Fitting a minibinder to a bacterial Aha1-like protein

How can a small helical protein cover a surface where aromatic rings and aliphatic side chains lie among amides and carboxylates? Burying nonpolar surface is generally favorable, but a polar group that loses its water needs another partner, and every side chain has to fit the space available. That was the chemical problem at this site on a bacterial protein, the Activator of Hsp90 ATPase homologue 1/2-like C-terminal domain-containing protein.

The target sequence was: MTTPTEDPIALVGAIERRVVPTEVSGQPARVVTARRTYRGAAVDDVWDALTNPERLPRWFLPISGELAVGGRYQLEGNAGGEVRSCDPPREFQVTWEAMGAISWLAVELCEVADGTQVELRHTQHSDHDFWRQYGPGATGVGWDLSLIGLGLHLAGAAQLDPAEFEAWSISEAGKVFVTGSAEGWAEADIAGGADEDAARAAGRNTGAFYRGESGESH

The starting binder, with 68 residues and three helices, was: MKKDPKVQLPMKRFSAMQLVFLANSDTSDKEKTRRIGEIFQEYAEKAKTGGYNELMKEFQESLREVMQ

Here is the predicted structure of the unmutated complex.
């Protein structure tokens, strides 16, 4: 099974989202936080799925480099950076770099009564035109989709079919998920102090991009 | 037929967005910002009709040239 079978609205609701204003070296930034609990998943297996270069390509992206503290990693077609800390099976922190710019990513795991909670925190500079146009959902919808992919992988670890997941992501169900995800990030942005009209407009732009409808609106 | 590893469709859109967010976050040069926006809009338009691996490569090359 390589596609979600759950109601896409329920999948949106399974991810908790927060956007918290902060500063990095005196510059405006936002911490984009996504959290999901994976029922029935053991913390050591979730940790392995997140950190094993043989598993990451099956649900996320191919990775190369040295995956140890002080080493550098590179995700294919995406960011690379330095592994800043790694405390198995609890937490790792990396820089998240591309195009000469830097952001910061932390992933923390907690055992809970019936599974493992994953919390992903991405700290990004936020005083730029793309933040104003797309908001936290620009990266947040992608993180949400990644967390869905992780769930499929954990449920059938060796059997995720990228082509089937691609088909789902542009199906009616996948578009409902993307729309709800983008709206959820807009709501988190508002709760973190963003202007409501601006945040919702940015969420619509992001939703359209991830649905493959960029430049289209109602 | 290409033998490249398949990358999930949402991950290519995610990757494109990550790259432009990082690129735009570190420049105060308004001309670079405008050019990044144009490259991203072209990617988004072409992405509607497929060709993902080649399109992503072209996108990354264009973005890298602006940032150099």
């Amino acid at each position: 099974m390589t596609t979600p079978t759950e109601d896409p609205i329920a999948l949106v609701g399974a991810i908790e989202r927060r956007v918290v204003p902060t500063e990095v070296s005196g510059q405006p930034a936002r911490v984009v936080t996504a959290r999901r609990t994976y029922r029935g998943a053991a913390v050591d297996d979730v940790w392995d799925a997140l950190t094993n270069p043989e598993r990451l390509p099956r649900w996320f992206l191919p990775i190369s480099g040295e995956l140890a503290v002080g080493g550098r990693y590179q995700l294919e077609g995406n960011a690379g950076g330095e592994v800043r800390s790694c405390d198995p099976p609890r937490e790792f922190q990396v820089t998240w770099e591309a195009m000469g710019a830097i952001s910061w990513l932390a992933v923390e795991l907690c055992e809970v009564a019936d599974g493992t909670q994953v919390e992903l925190r991405h700290t990004q500079h936020s005083d730029h035109d793309f933040w104003r146009q797309y908001g936290p959902g620009a990266t947040g919808v992608g993180w949400d989709l990644s967390l869905i992919g992780l769930g499929l992988h954990l449920a059938g670890a060796a059997q995720l079919d990228p082509a089937e997941f691609e088909a789902w992501s542009i199906s009616e169900a996948g578009k409902v998920f993307v729309t709800g995800s983008a709206e959820g990030w807009a709501e988190a942005d508002i709760a973190g102090g963003a202007d409501e009209d601006a945040a919702r407009a940015a969420g619509r732009n992001t939703g359209a991009f991830y649905r493959g409808e960029s430049g289209e609106s109602h | 037929m290409k033998k490249d590893p398949k990358v999930q469709l949402p991950m290519k859109r995610f990757s494109a967005m990550q790259l432009v967010f990082l690129a735009n976050s570190d420049t105060s040069d308004k001309e670079k910002t405008r050019r990044i926006g144009e490259i991203f809009q072209e990617y988004a338009e072409k992405a509607k009709t497929g060709g993902y691996n080649e399109l992503m490569k072209e996108f990354q090359e264009s973005l890298r040239e602006v940032m150099q």

All the structures and binding outcomes described here came from computation, and none was measured. A script chose substitutions in the binder and applied them to the best design so far, which I call the reference. They were carried forward only when the new design outranked it.

1. The F14Y/F21N design scored far below the starting reference. Both phenylalanines had projected from binder helix 1 into aromatic surroundings, F14 against target F60, T139, G142 and W143, and F21 against target H128, F130, W131, Y134 and A138. The variant could not be placed reliably on the target. Burying a new hydroxyl at position 14 may have been costly, as may trading a ring for a small amide at 21, but the two effects could not be separated.

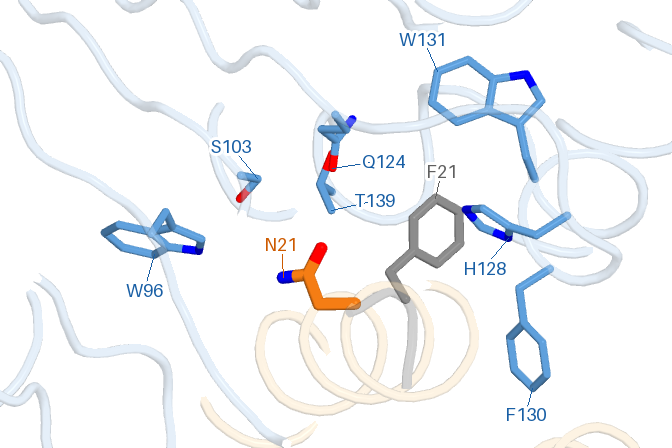
Binder F21N is overlaid on the earlier pose near target W96, H128, F130 and W131, with the old side chain gray, the new one orange and target residues blue. The close-ups each come from a single predicted structure, whose polar contacts are dashed; some don't hold up in repeat predictions, and the text doesn't count them.

2. L19P was strongly disfavored by the calculation. In helix 1, binder L19 had rested against target N78 and M99, and with proline there, no dependable binding geometry emerged. Proline lacks the backbone NH that a helix uses for hydrogen bonding, so it probably disturbed the helix that supplied much of the interface.

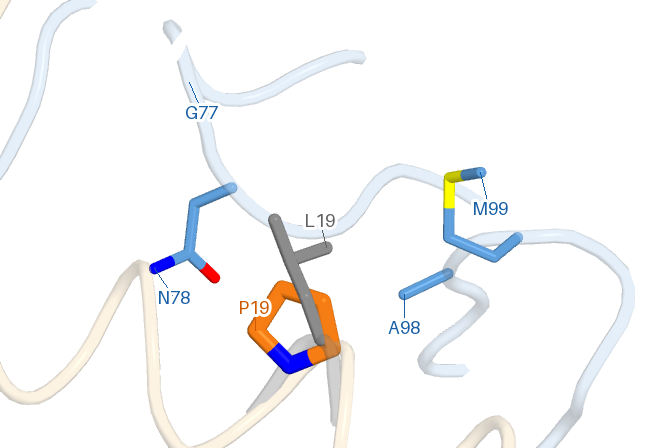
Binder L19P is shown with target G77, N78, A98 and M99.

3. With D26I, the modelled interaction got stronger, and this design became the reference. The aspartate, at the end of binder helix 1, had touched target A101, while isoleucine reached both G100 and A101. A nonpolar side chain plausibly suited these small, uncharged residues better than a carboxylate did. Elsewhere, binder R13 and Y52 gained hydrogen bonds to the backbone of target Y210 and E76, respectively, although binder M67 left target M99.

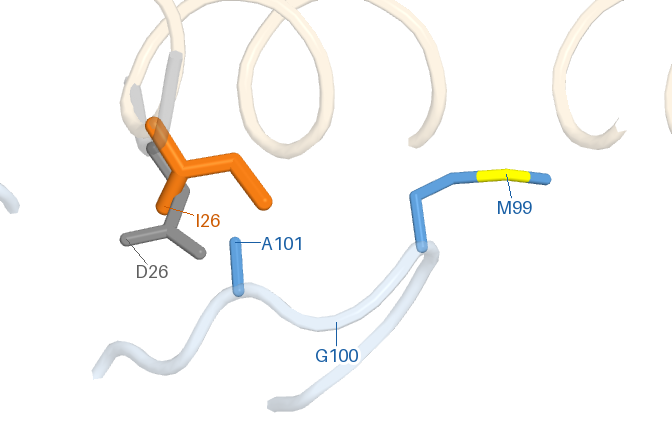
Binder D26I appears beside target M99, G100 and A101.

4. M11E ranked far lower than the new reference. The methionine in binder helix 1 had lain against target F60, L145 and S146, whereas the glutamate variant had no trustworthy placement. The likely reason was the cost of stripping water from a carboxylate in a largely nonpolar patch, where none of those neighbors offered a positive charge.

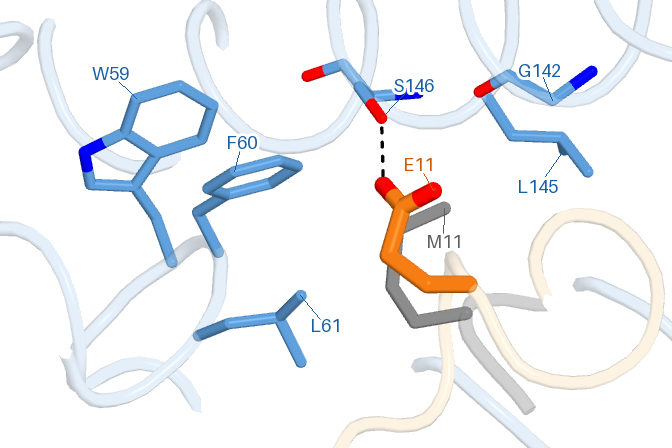
Target W59, F60, L61, L145 and S146 are drawn around binder M11E.

5. L63W made the modelled interaction much weaker. Leucine and tryptophan both met target M99 from binder helix 3, so the local partner stayed the same. Over in helix 1, however, binder N24 lost its hydrogen bonds to target H128 and the D129 backbone, and binder F21 exchanged target Y134 for T139. The bulky indole may have shifted how the whole binder sat.

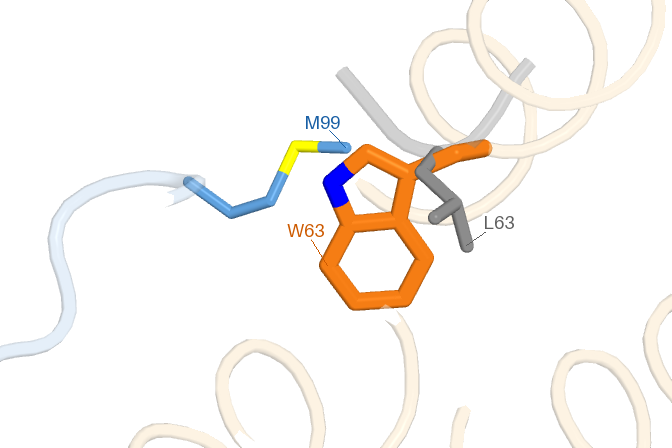
Binder L63W is shown next to target M99.

6. F40L scored above the reference and was carried forward with D26I. From binder helix 2, phenylalanine had contacted target F130, Y134 and F209, and leucine kept only Y134 and F209. Meanwhile binder T33 reached target F130, and binder M67 returned to target M99. Perhaps the smaller side chain let the helices settle more comfortably against this aromatic surface.

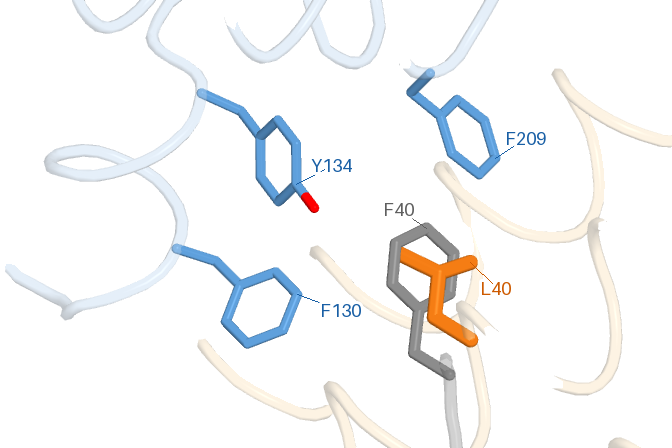
Binder F40L appears with target F130, Y134 and F209.

7. The calculation heavily disfavored M17V/V20Y. In binder helix 1, position 17 kept target A138 and F209 but traded Y134 for F130, while position 20 stayed on target F130. Farther away, binder P5, V7 and P10 lost their hold on target P62, L61 and L145, respectively. Valine is shorter than methionine and less suited to a helix, and tyrosine is much larger than valine, so either substitution could have unsettled the fit.

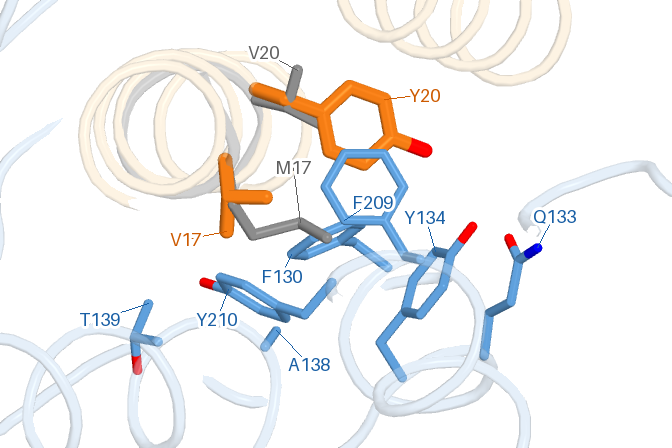
Binder M17V/V20Y is shown among target F130, Y134, A138 and F209.

8. N24G ranked about level with the reference and was not retained. The asparagine, late in binder helix 1, had leaned on target F130, whereas glycine only grazed H128 and F130. The hydrogen bonds that N24 made to the target in the starting design were already absent from this reference, which may explain why the side chain was dispensable.

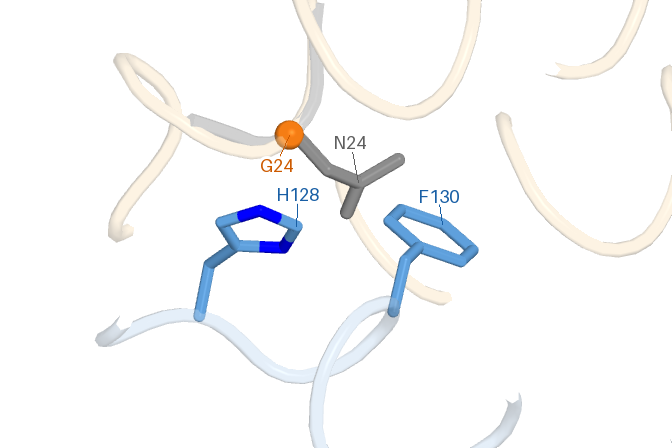
Target H128 and F130 are drawn beside binder N24G.

9. V7W/P10W left the modelled interaction essentially unchanged. Position 7, in the binder's opening loop, moved from target L61 to P162. Position 10, early in helix 1, kept target L145 and F165 and exchanged S169 for S146. Nearby binder residues both gained and lost contacts, so the large rings appeared to rearrange this end of the interface without a net benefit.

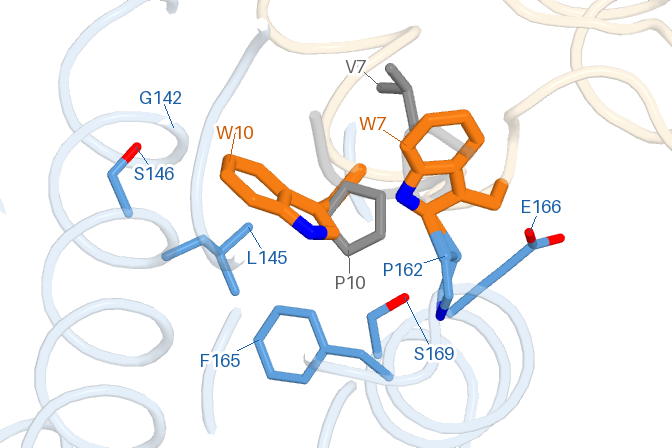
Binder V7W/P10W appears with target L145, S146, P162, F165 and S169.

10. S15F scored about the same as the reference. The serine in binder helix 1 had formed a hydrogen bond with target N78. Phenylalanine bonded to that residue through a backbone group and added contact with target F60 and L61. Binder V7 and P10 lost nonpolar contacts, however, which may have offset what the ring gained.

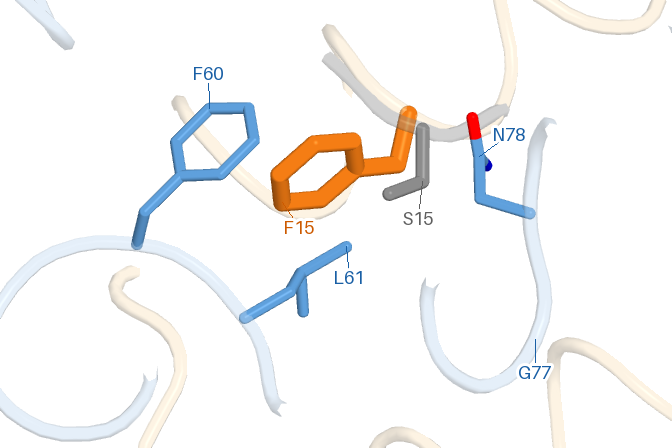
Binder S15F is shown with target F60, L61, G77 and N78.

11. M1N was neither favored nor disfavored by the calculation. The binder's first residue had only brushed target E76, and asparagine found no lasting partner. Although binder A44 and K48 also lost contacts, the result was consistent with a loose chain end that contributed little.

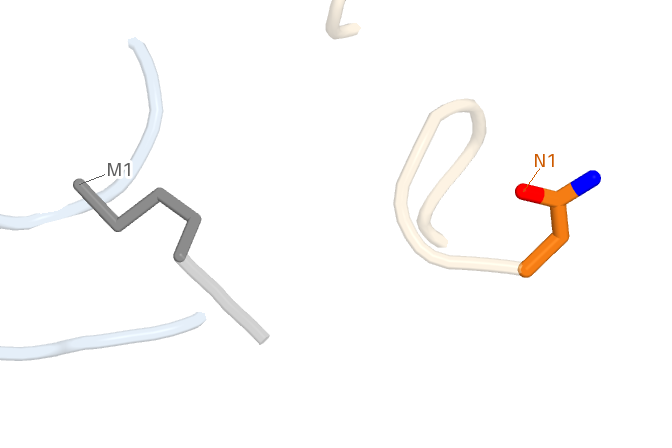
Binder M1N is shown with the old binder overlaid on the new pose and no target residue near enough to draw.

12. G37I made no appreciable difference to the ranking. Glycine in binder helix 2 had scarcely reached target F130, while isoleucine lay against both F130 and Y134. Binder M17 and L40 also gained target F130, but binder T33 lost it and binder F21 lost target A138. The added bulk seemed to redistribute the packing more than improve it.

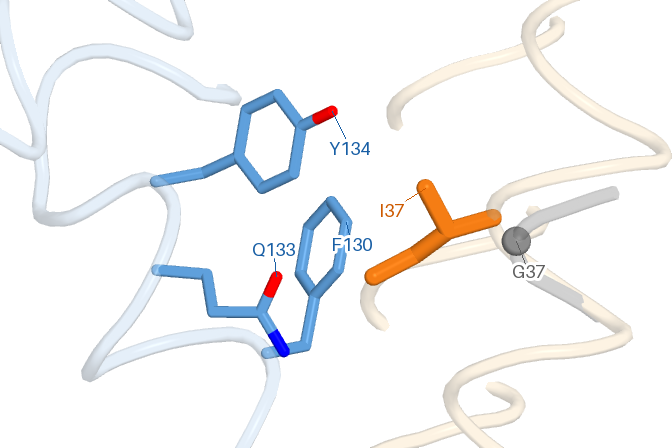
Target F130, Q133 and Y134 are drawn near binder G37I.

13. A16L/N24G ranked higher, and both substitutions joined the reference. In binder helix 1, A16 had made no persistent contact and leucine only skimmed target F209, while glycine at 24 again gave up firm contact with target F130. Since N24G alone had been neutral against the same reference, the gain pointed to A16L or to the combination. The contacts did not explain it.

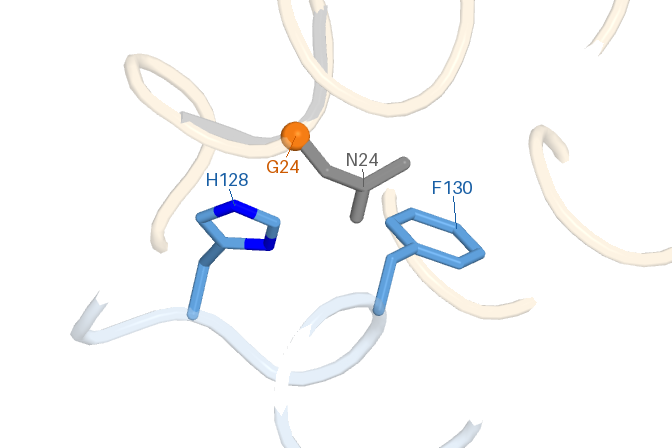
Binder N24G, from the A16L/N24G pair, appears with target H128 and F130.

14. Q18T scored on a par with this new reference. Glutamine in binder helix 1 had hydrogen-bonded to target W96 and touched T139. The shorter threonine lost that bond and sat against target N78 and W96, while binder F14 and L22 also came into contact with W96. That extra packing may have made up for the missing bond.

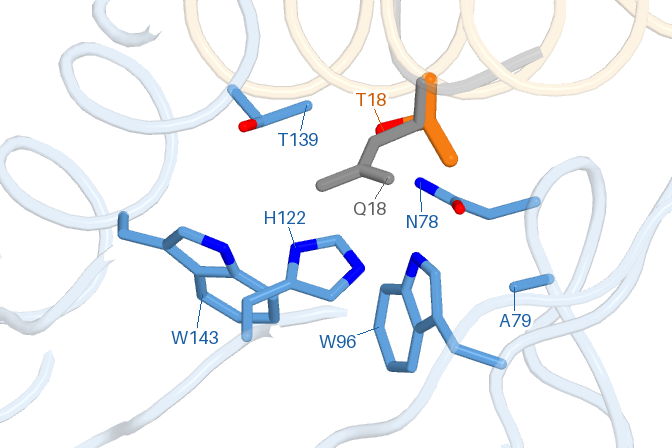
Binder Q18T is shown among target N78, W96, T139 and W143.

15. With R13L/T33N, the predicted strength of the interaction hardly moved. Leucine in binder helix 1 stayed against target F209 and Y210 but lacked arginine's hydrogen bond to the Y210 backbone. Asparagine in helix 2 kept threonine's neighbors, target D129 and F130, and added a hydrogen bond to D129. The effects could have cancelled, or both could have been small.

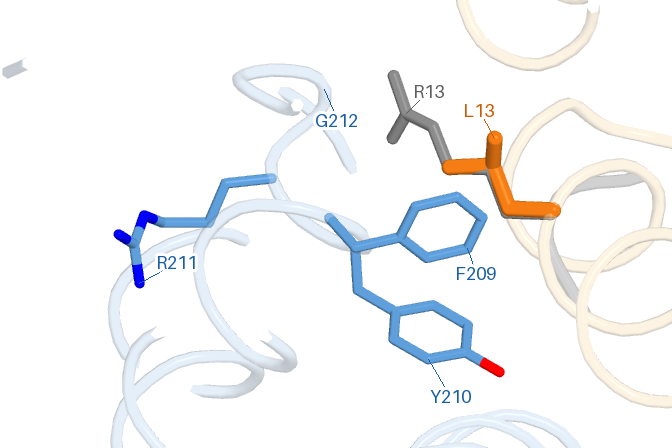
Binder R13L appears with target F209, Y210, R211 and G212.

16. R64I ranked alongside the reference. Both side chains met target M99 from binder helix 3, and binder L19 also touched that methionine in the variant. Arginine has a stretch of hydrocarbon below its charged tip, and isoleucine presumably offered a comparable surface.

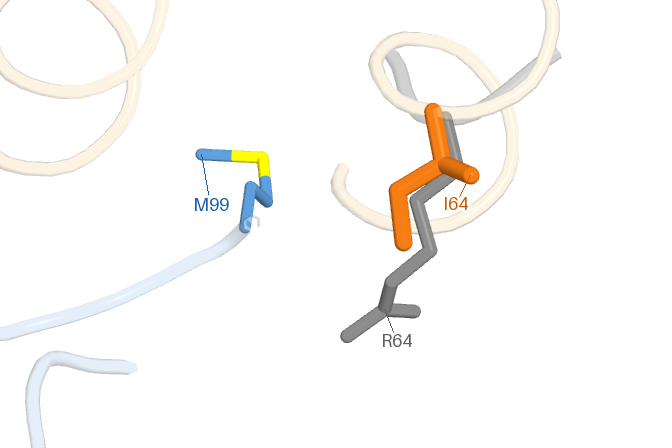
Target M99 is drawn beside binder R64I.

17. The calculation showed no real preference between V20M and the reference. Valine in binder helix 1 had contacted target F130, and the longer, flexible methionine extended to Y134 as well. There was evidently room for it in the model, but the added reach brought no clear advantage.

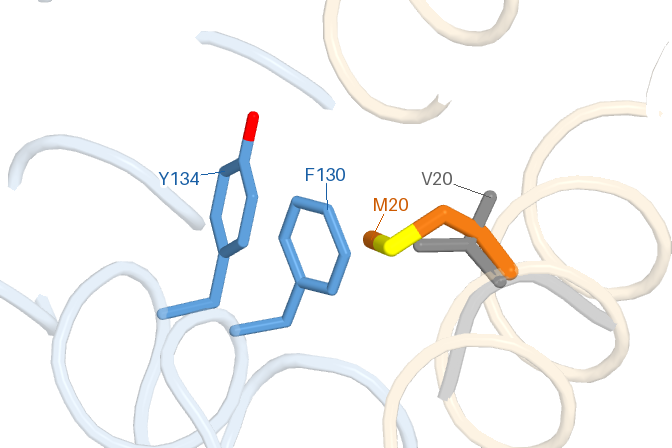
Binder V20M is shown with target F130 and Y134.

18. L9F/R13L scored close to the reference and did not replace it. At the start of binder helix 1, phenylalanine preserved the backbone hydrogen bond with target E166 and added contact with I170 and G212. Leucine at 13 again kept target F209 and Y210 without the hydrogen bond. Two neutral pairs containing R13L suggested that this bond was not essential, though the substitution was never tried alone.

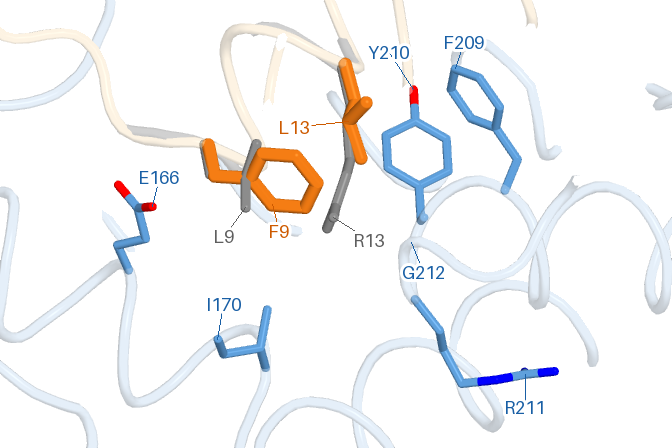
Binder L9F/R13L appears with target E166, I170, F209, Y210 and G212.

The best overall was design 13, which carried A16L/N24G/D26I/F40L and ranked far higher than the start in the predictions.

Its sequence was: MKKDPKVQLPMKRFSLMQLVFLAGSITSDKEKTRRIGEILQEYAEKAKTGGYNELMKEFQESLREVMQ

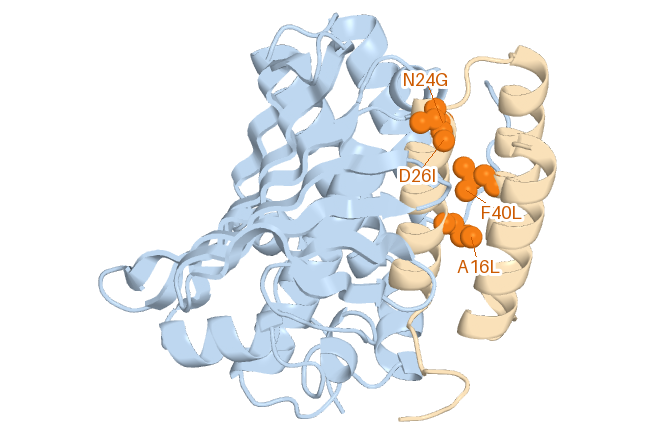
The whole final complex is shown with the target pale blue, the binder pale orange and the side chains that differ from the start as orange spheres.

What, then, did this target want from a binder? The predictions favored an unbroken first helix with a largely nonpolar face. Binder M11 lay against target F60 and L61, F14 against target F60 and W143, M17 against target Y134 and F209, and F21 among target F130, W131 and Y134. Binder S15 and Q18 added hydrogen bonds to target N78 and W96, though each could be replaced at little predicted cost. Around that core, the calculation preferred isoleucine to aspartate at binder position 26, leucine to phenylalanine at 40, and leucine at 16 paired with glycine at 24.

The predictions argued against a negative charge at binder position 11, proline at 19 and tryptophan at 63. They also disfavored making 14 and 21 more polar together, and shortening 17 while placing a large ring at 20. Extra nonpolar bulk at 7, 9, 10, 15 or 37 was merely tolerated in the designs tried. On the whole, they favored keeping the aromatic and methionine core and matching the size of the side chains around it to the space the target offered.